Nanobody design against a winged helix-turn-helix protein

The target was a winged helix-turn-helix DNA-binding protein from Tepidimonas.

Target sequence: MRPARSTDPWTSHEAADRTAEFAPTQRNRILGMLRLYGPLTPEEISNLLGFEPYAIRKRLPELQKAGLAMPTGEVKPTRSGRHQRVWRAI

Starting nanobody, numbered sequentially along the chain: QVQLQESGGGLVQSGGSLRLSCAASRNISSLFLMGWYRQAPGNQRELVASIASTGYTRYVDSVKGRFTISRDIAENTVYLQMNSLNPEDTAVYYCKGERWGEFGIESYWGKGTQVTVSS

Folding the sequences together gives this model.
């Protein structure tokens, strides 16, 4: 859920609509990528978006807690040979 | 608003090569993803290759090792080098660009360029 950032009493509905005009956050961009091009691993998301791996690692659990993304149950090897869980949008 | 113009299509014999170009009306670094799609008669439009603003590339399995997507940021152009063409590659090829918009992802399509591979 994306809350309204800040609401003045005189423009709360229009302010919420205009809040959607700001640049997407890391969570919104990760979710958008999963919706259009998922399922993806954290490494694939990092390669597509350019976010640091630690940022991806923090955002995906936040999306899961919000009910917006989840692991698929699959794993894929990374370039280094480590394994990562594959994620999808809900 | 981004305008995309493909070029470089044509008729080529099996085993031949073509290079497609997609010129953008705006700085392509503002597009987080660009790609090539193709559509043969009677089929759905399918992804061929994509390149992210990070330089990361992806390919559909049927073209891996034969096609290469690349970009020239200074020329605002994305390329698709197509080698070892076969008749199954015959299609209209479309360029697609995507940017982060105010209300989500905004997609832009070129008009398409015909590629015909004769046996």

All structures and binding outcomes described here were computed, and none was measured in an experiment.

The first design carried I105M in CDR3, where the binder's Ile105 lay against Gly32 and Leu36 in a target helix. The mutation was predicted to be tolerated, with no gain, and the starting nanobody remained the current lead. Methionine reached the same residues, suggesting that another hydrophobic side chain could cover this patch.

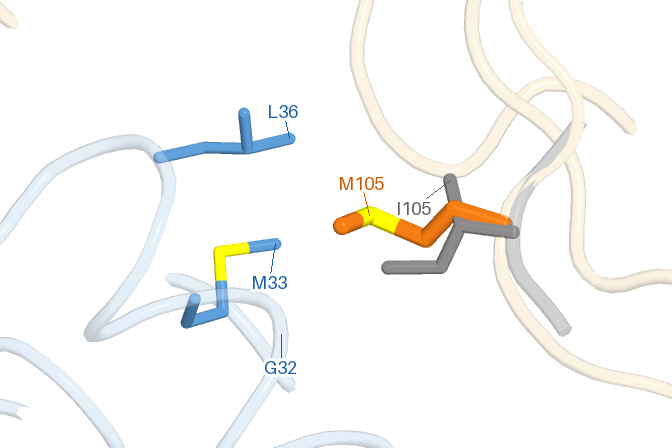
I105M near target Gly32, Met33 and Leu36, with the old binder laid onto the new pose, the old side chain gray, the new one orange and target residues blue. Throughout, dashed lines are the polar contacts of just the one model drawn; the text follows the consensus of the predictions, so the two can differ.

The second design combined K96H and E98D in CDR3. Lys96 had only grazed the target's Tyr37, while Glu98 had hydrogen-bonded to it. Computed binding went up, and this became the current lead. His96 also made only slight contact, and Asp98 kept the hydrogen bond. A shorter acid may hold that bond with less flexibility, but this comparison could not separate the mutations.

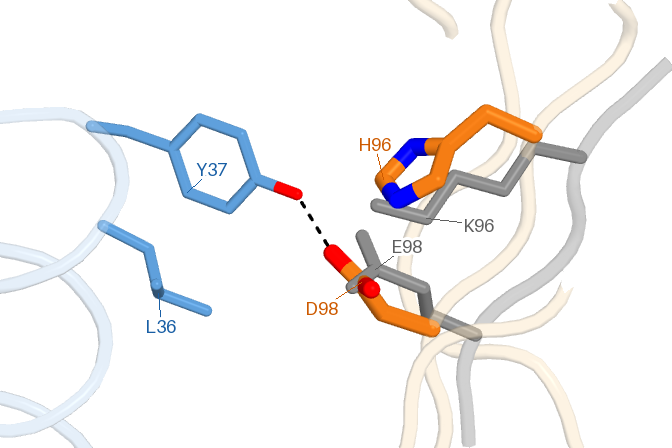
E98D and K96H with target Leu36 and Tyr37.

H96K then restored lysine where histidine had just brushed the target's Tyr37. This design outperformed the current lead in silico and replaced it. Lys96 now hydrogen-bonded to Tyr37, perhaps because the shorter neighboring acid left room for its long side chain. Only E98D still differed from the start, so that mutation was beneficial by itself in the predictions.

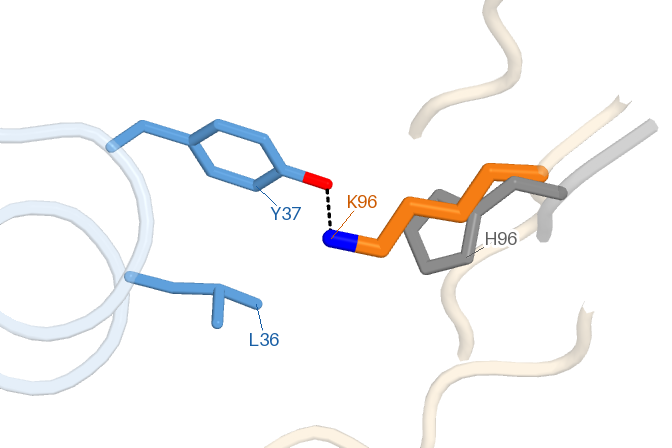
H96K with target Leu36 and Tyr37.

The fourth design paired Y56F in CDR2 with I105V. Tyr56 had rested against the target's Asn47 and Leu48, and Ile105 against its Gly32 and Leu36. The result was expected to be a weaker binder and was set aside. Phe56 preserved the tyrosine's contacts, whereas the smaller Val105 reached only Leu36. Either the missing hydroxyl or the reduced coverage of the helix could have been responsible.

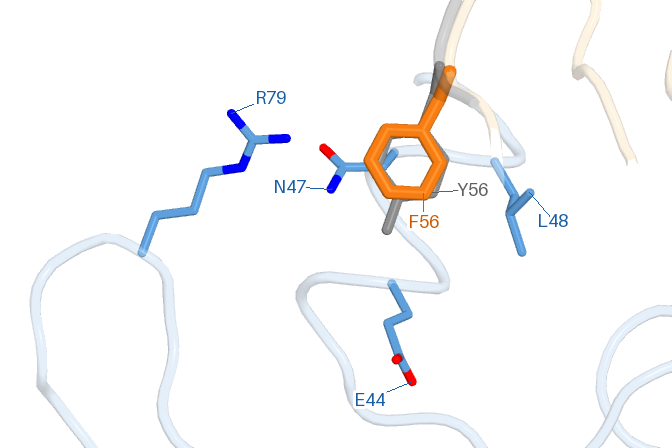
Y56F with target Glu44, Asn47, Leu48 and Arg79.

I105M was tried again, now alongside Asp98, replacing the isoleucine that met the target's Gly32 and Leu36. This time computed binding went down, and Ile105 stayed. Methionine still touched both residues, so the contacts did not explain the decline. A mutation that looks neutral in one background need not be neutral in another.

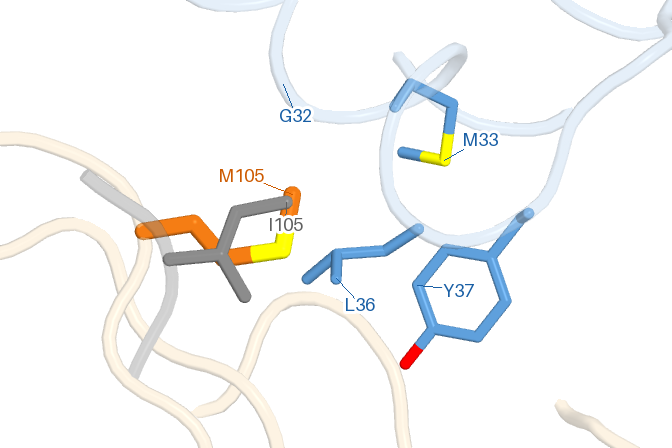
I105M with target Gly32, Met33, Leu36 and Tyr37.

I105Q put a polar amide in place of the same isoleucine over the target's Gly32 and Leu36. The design underperformed the current lead in silico. Gln105 retained only Leu36, and the binder's Lys96 lost its hydrogen bond to target Tyr37. Glycine leaves an exposed spot on a helix, and next to leucine this probably suits a compact hydrocarbon better than an amide that needs polar partners.

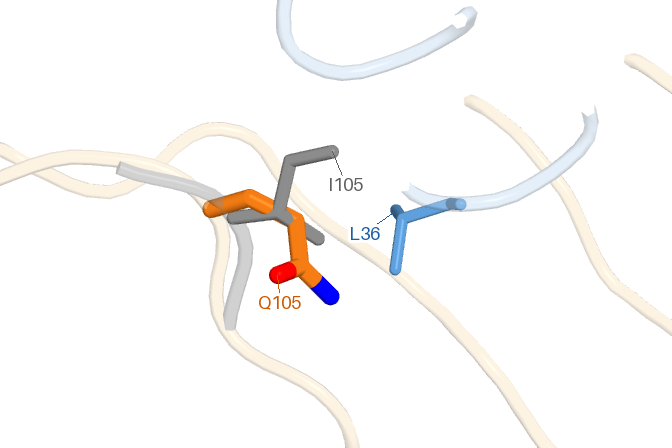
I105Q with target Leu36, the old binder laid onto the new pose.

In CDR1, F32Y added a hydroxyl to the ring that leaned on the target's Met33. The mutation was predicted to be severely damaging. Tyr32 kept that contact and also reached target Leu49, so touching more of the surface did not help. The hydroxyl may have been crowded among nonpolar side chains, where it would give up water without finding a new partner.

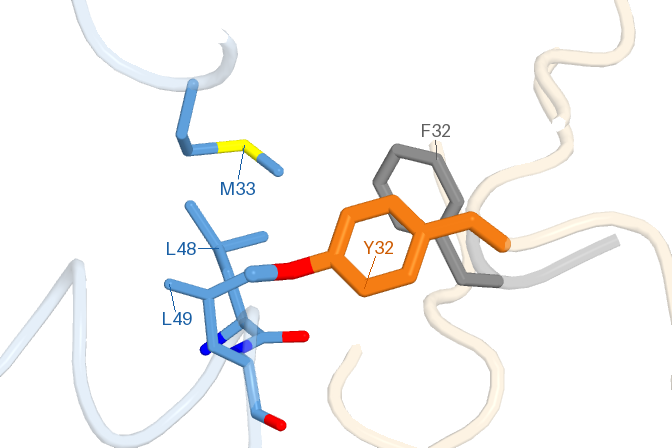
F32Y with target Met33, Leu48 and Leu49.

F32L exchanged the same ring, the partner of target Met33, for a smaller aliphatic group. This design was expected to be a weaker binder, and Phe32 was retained. Leu32 still touched Met33, but the hydrogen bond from binder Lys96 to target Tyr37 disappeared. Together, the variants suggested that this site prefers the size and flat, nonpolar face of phenylalanine.

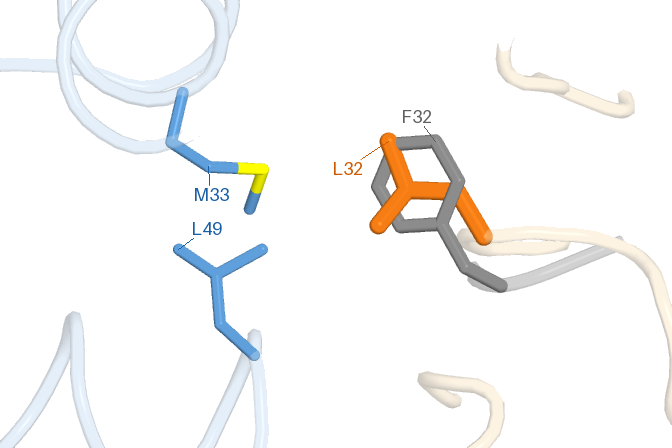
F32L with target Met33 and Leu49.

The ninth design combined R58M in CDR2 with I105N. Arg58 had lain along the target's Leu48, and Ile105 had covered its Gly32 and Leu36. Computed binding fell, leaving the current lead in place. Met58 touched Tyr37 and Leu40 as well as Leu48, while Asn105 scarcely reached Leu36. Elsewhere, binder Phe32 gained contact with target Leu36, and binder Ser50 hydrogen-bonded to target Tyr37, which lost its bonds to Lys96 and Asp98. The new contacts apparently did not make up for those lost, though neither mutation could be blamed alone.

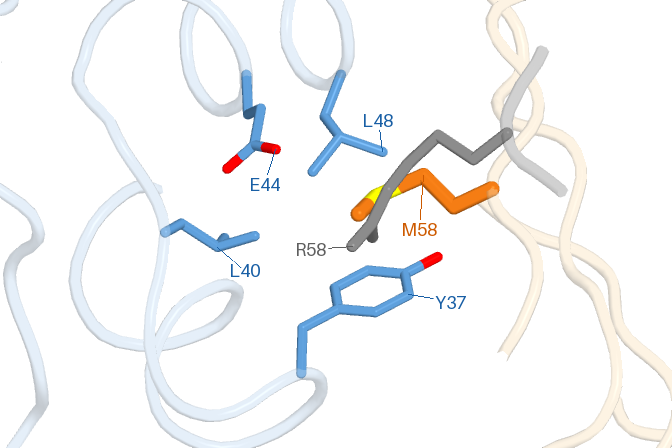
R58M with target Tyr37, Leu40, Glu44 and Leu48.

R58I came together with D98N. Arg58 had contacted the target's Leu48, while Asp98 had both hydrogen-bonded to and nestled against its Tyr37. The pair was predicted to be damaging and was not kept. The binder shifted on the target, with Ile58 touching Tyr37 and Leu48 and Asn98 making no stable contact. Binder Ser50 again bonded to Tyr37, and Lys96 let go of it. A neutral amide generally accepts hydrogen bonds less strongly than a carboxylate, which may have mattered, but the change at 58 could also have moved the binder.

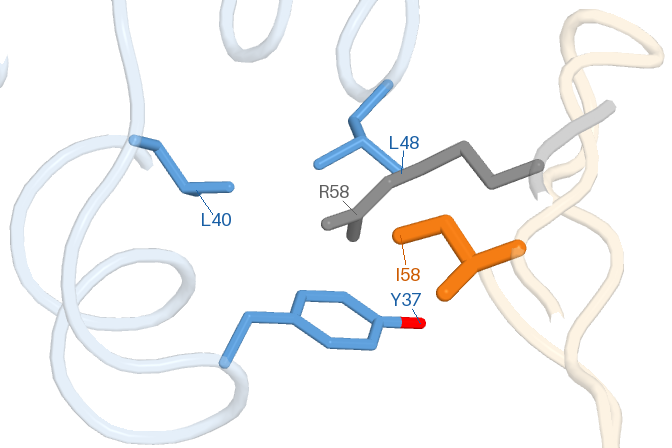
R58I with target Tyr37, Leu40 and Leu48.

Y56S replaced the CDR2 ring spanning the target's Asn47 and Leu48 with a small polar side chain. Computed binding dropped sharply. Ser56 touched Asn47 but no longer Leu48, probably because it was too short to cover the leucine's hydrophobic surface.

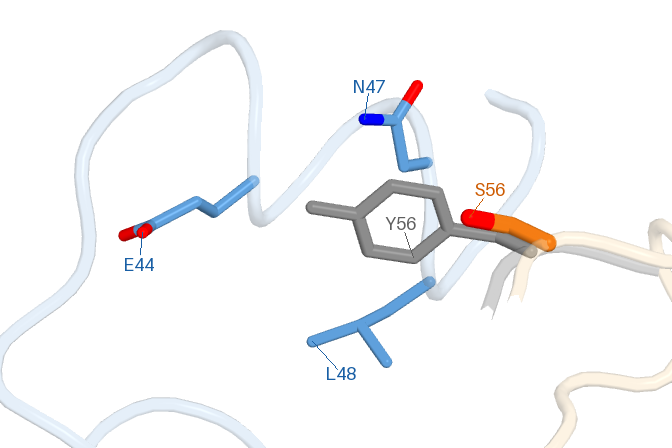
Y56S with target Glu44, Asn47 and Leu48.

Y56H placed a smaller, more polar ring where tyrosine had met the target's Asn47 and Leu48. The design underperformed the current lead by a wide margin in silico. His56 stayed against Asn47 and even hydrogen-bonded to it, but lost Leu48. The added bond seemed a poor exchange for broad nonpolar contact.

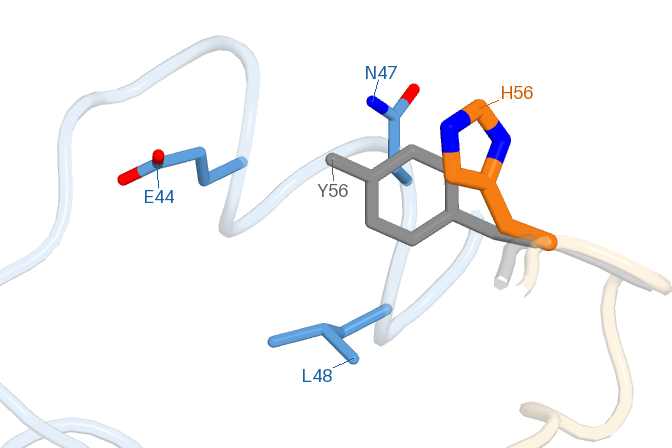
Y56H with target Glu44, Asn47 and Leu48.

Y56P substituted proline for the tyrosine that covered target Asn47 and Leu48. This was expected to be a much weaker binder. The complex could not be modelled reliably, so no new contacts could be assigned. Proline lacks the aromatic ring and restricts the backbone, either of which might have unsettled this part of CDR2.

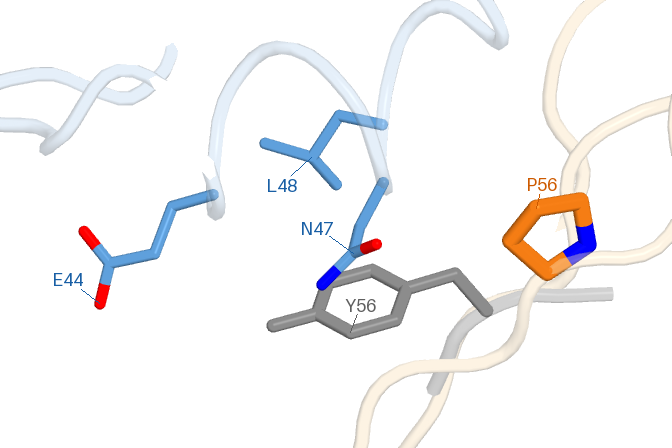
Y56P with target Glu44, Asn47 and Leu48.

Y56N introduced a short amide in place of the same tyrosine beside target Asn47 and Leu48. The mutation was predicted to be highly damaging, and Tyr56 remained. Like serine and histidine, Asn56 kept Asn47 and lost Leu48. This recurring loss suggested that a large ring reaching the leucine was central to the position's role.

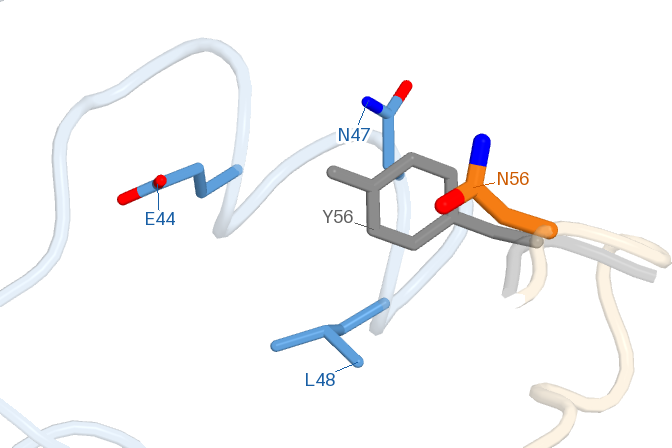
Y56N with target Glu44, Asn47 and Leu48.

I105N was then made alone, removing the isoleucine from the target's Gly32 and Leu36. It underperformed in silico and was dropped. Asn105 touched only Leu36, and although the binder's Leu47 gained contact with target Tyr37, Lys96 lost its hydrogen bond there. The resemblance to I105Q supported the idea that amides fit this patch poorly. It also showed that I105N could lower predicted binding without R58M.

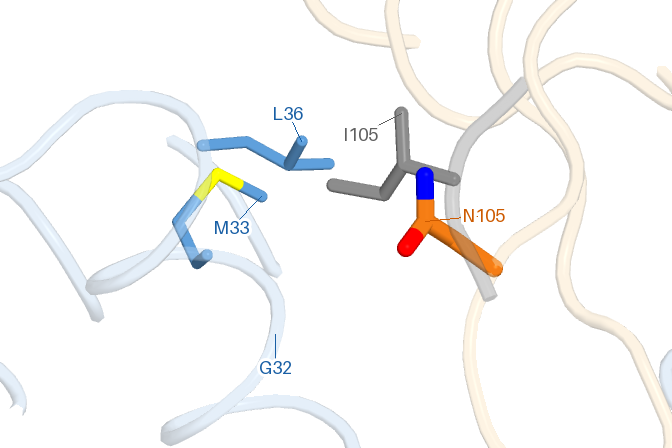
I105N with target Gly32, Met33 and Leu36.

S50D placed an acid in CDR2, where Ser50 of the current lead had no consistent contact with the target. The mutation was predicted to be advantageous and was carried forward. Asp50 made no lasting target contact either, but the binder's Trp100 now also touched target Met33. The benefit may have been indirect, since the contacts at position 50 did not explain it.

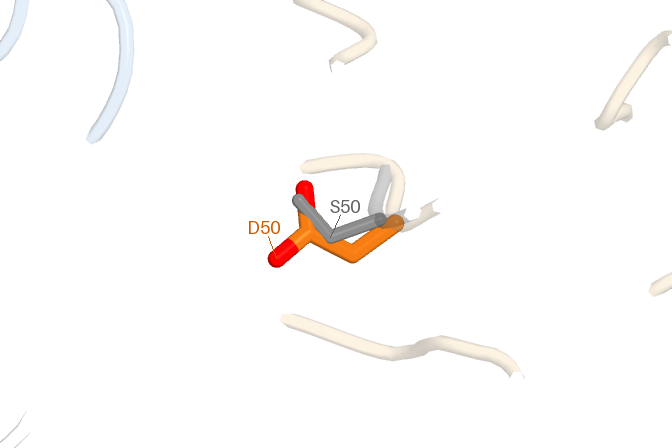
S50D, with no target residue close enough to be drawn.

This design, carrying S50D and E98D, was the best overall. It was expected to be a much stronger binder than the starting nanobody, and its interface was modelled with confidence.

Final sequence: QVQLQESGGGLVQSGGSLRLSCAASRNISSLFLMGWYRQAPGNQRELVADIASTGYTRYVDSVKGRFTISRDIAENTVYLQMNSLNPEDTAVYYCKGDRWGEFGIESYWGKGTQVTVSS

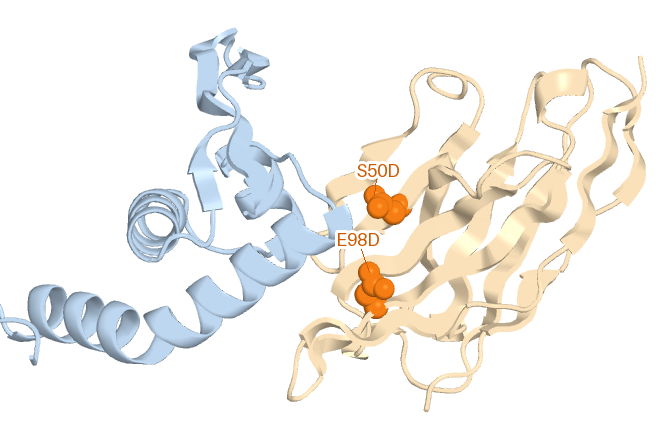
The whole final complex, with the target pale blue, the binder pale orange and side chains that differ from the start as orange spheres.

For this target, the predictions favored nonpolar coverage of a helical surface together with hydrogen bonds to its Tyr37. The binder's Lys96 and Asp98 supplied those bonds, with aspartate preferred over glutamate. Binder Phe32 against target Met33, Tyr56 across Asn47 and Leu48, and Ile105 over Gly32, Met33 and Leu36 were not bettered by any replacement tried. These positions appeared to need, respectively, a nonpolar aromatic ring, a large ring and a branched hydrophobic side chain. Aspartate was favored at 50 despite making no steady contact.

The rest of the modelled interface was less well tested. Binder Trp100 contacted target Arg29, Met33 and Leu49, binder Leu33 met Tyr37, Ala52 and Arg58 lay against Leu48, and Thr54 hydrogen-bonded to the backbone of Asn47. Of these binder residues only Arg58 was varied, and never alone.

The predictions argued most strongly against a hydroxyl on the ring at 32 and against smaller polar residues or proline at 56. They also disfavored leucine at 32, amides at 105 and, with Asp98 present, methionine at 105. Extra contacts did not reliably help, and every design that lost the established bond between binder Lys96 and target Tyr37 had weaker computed binding.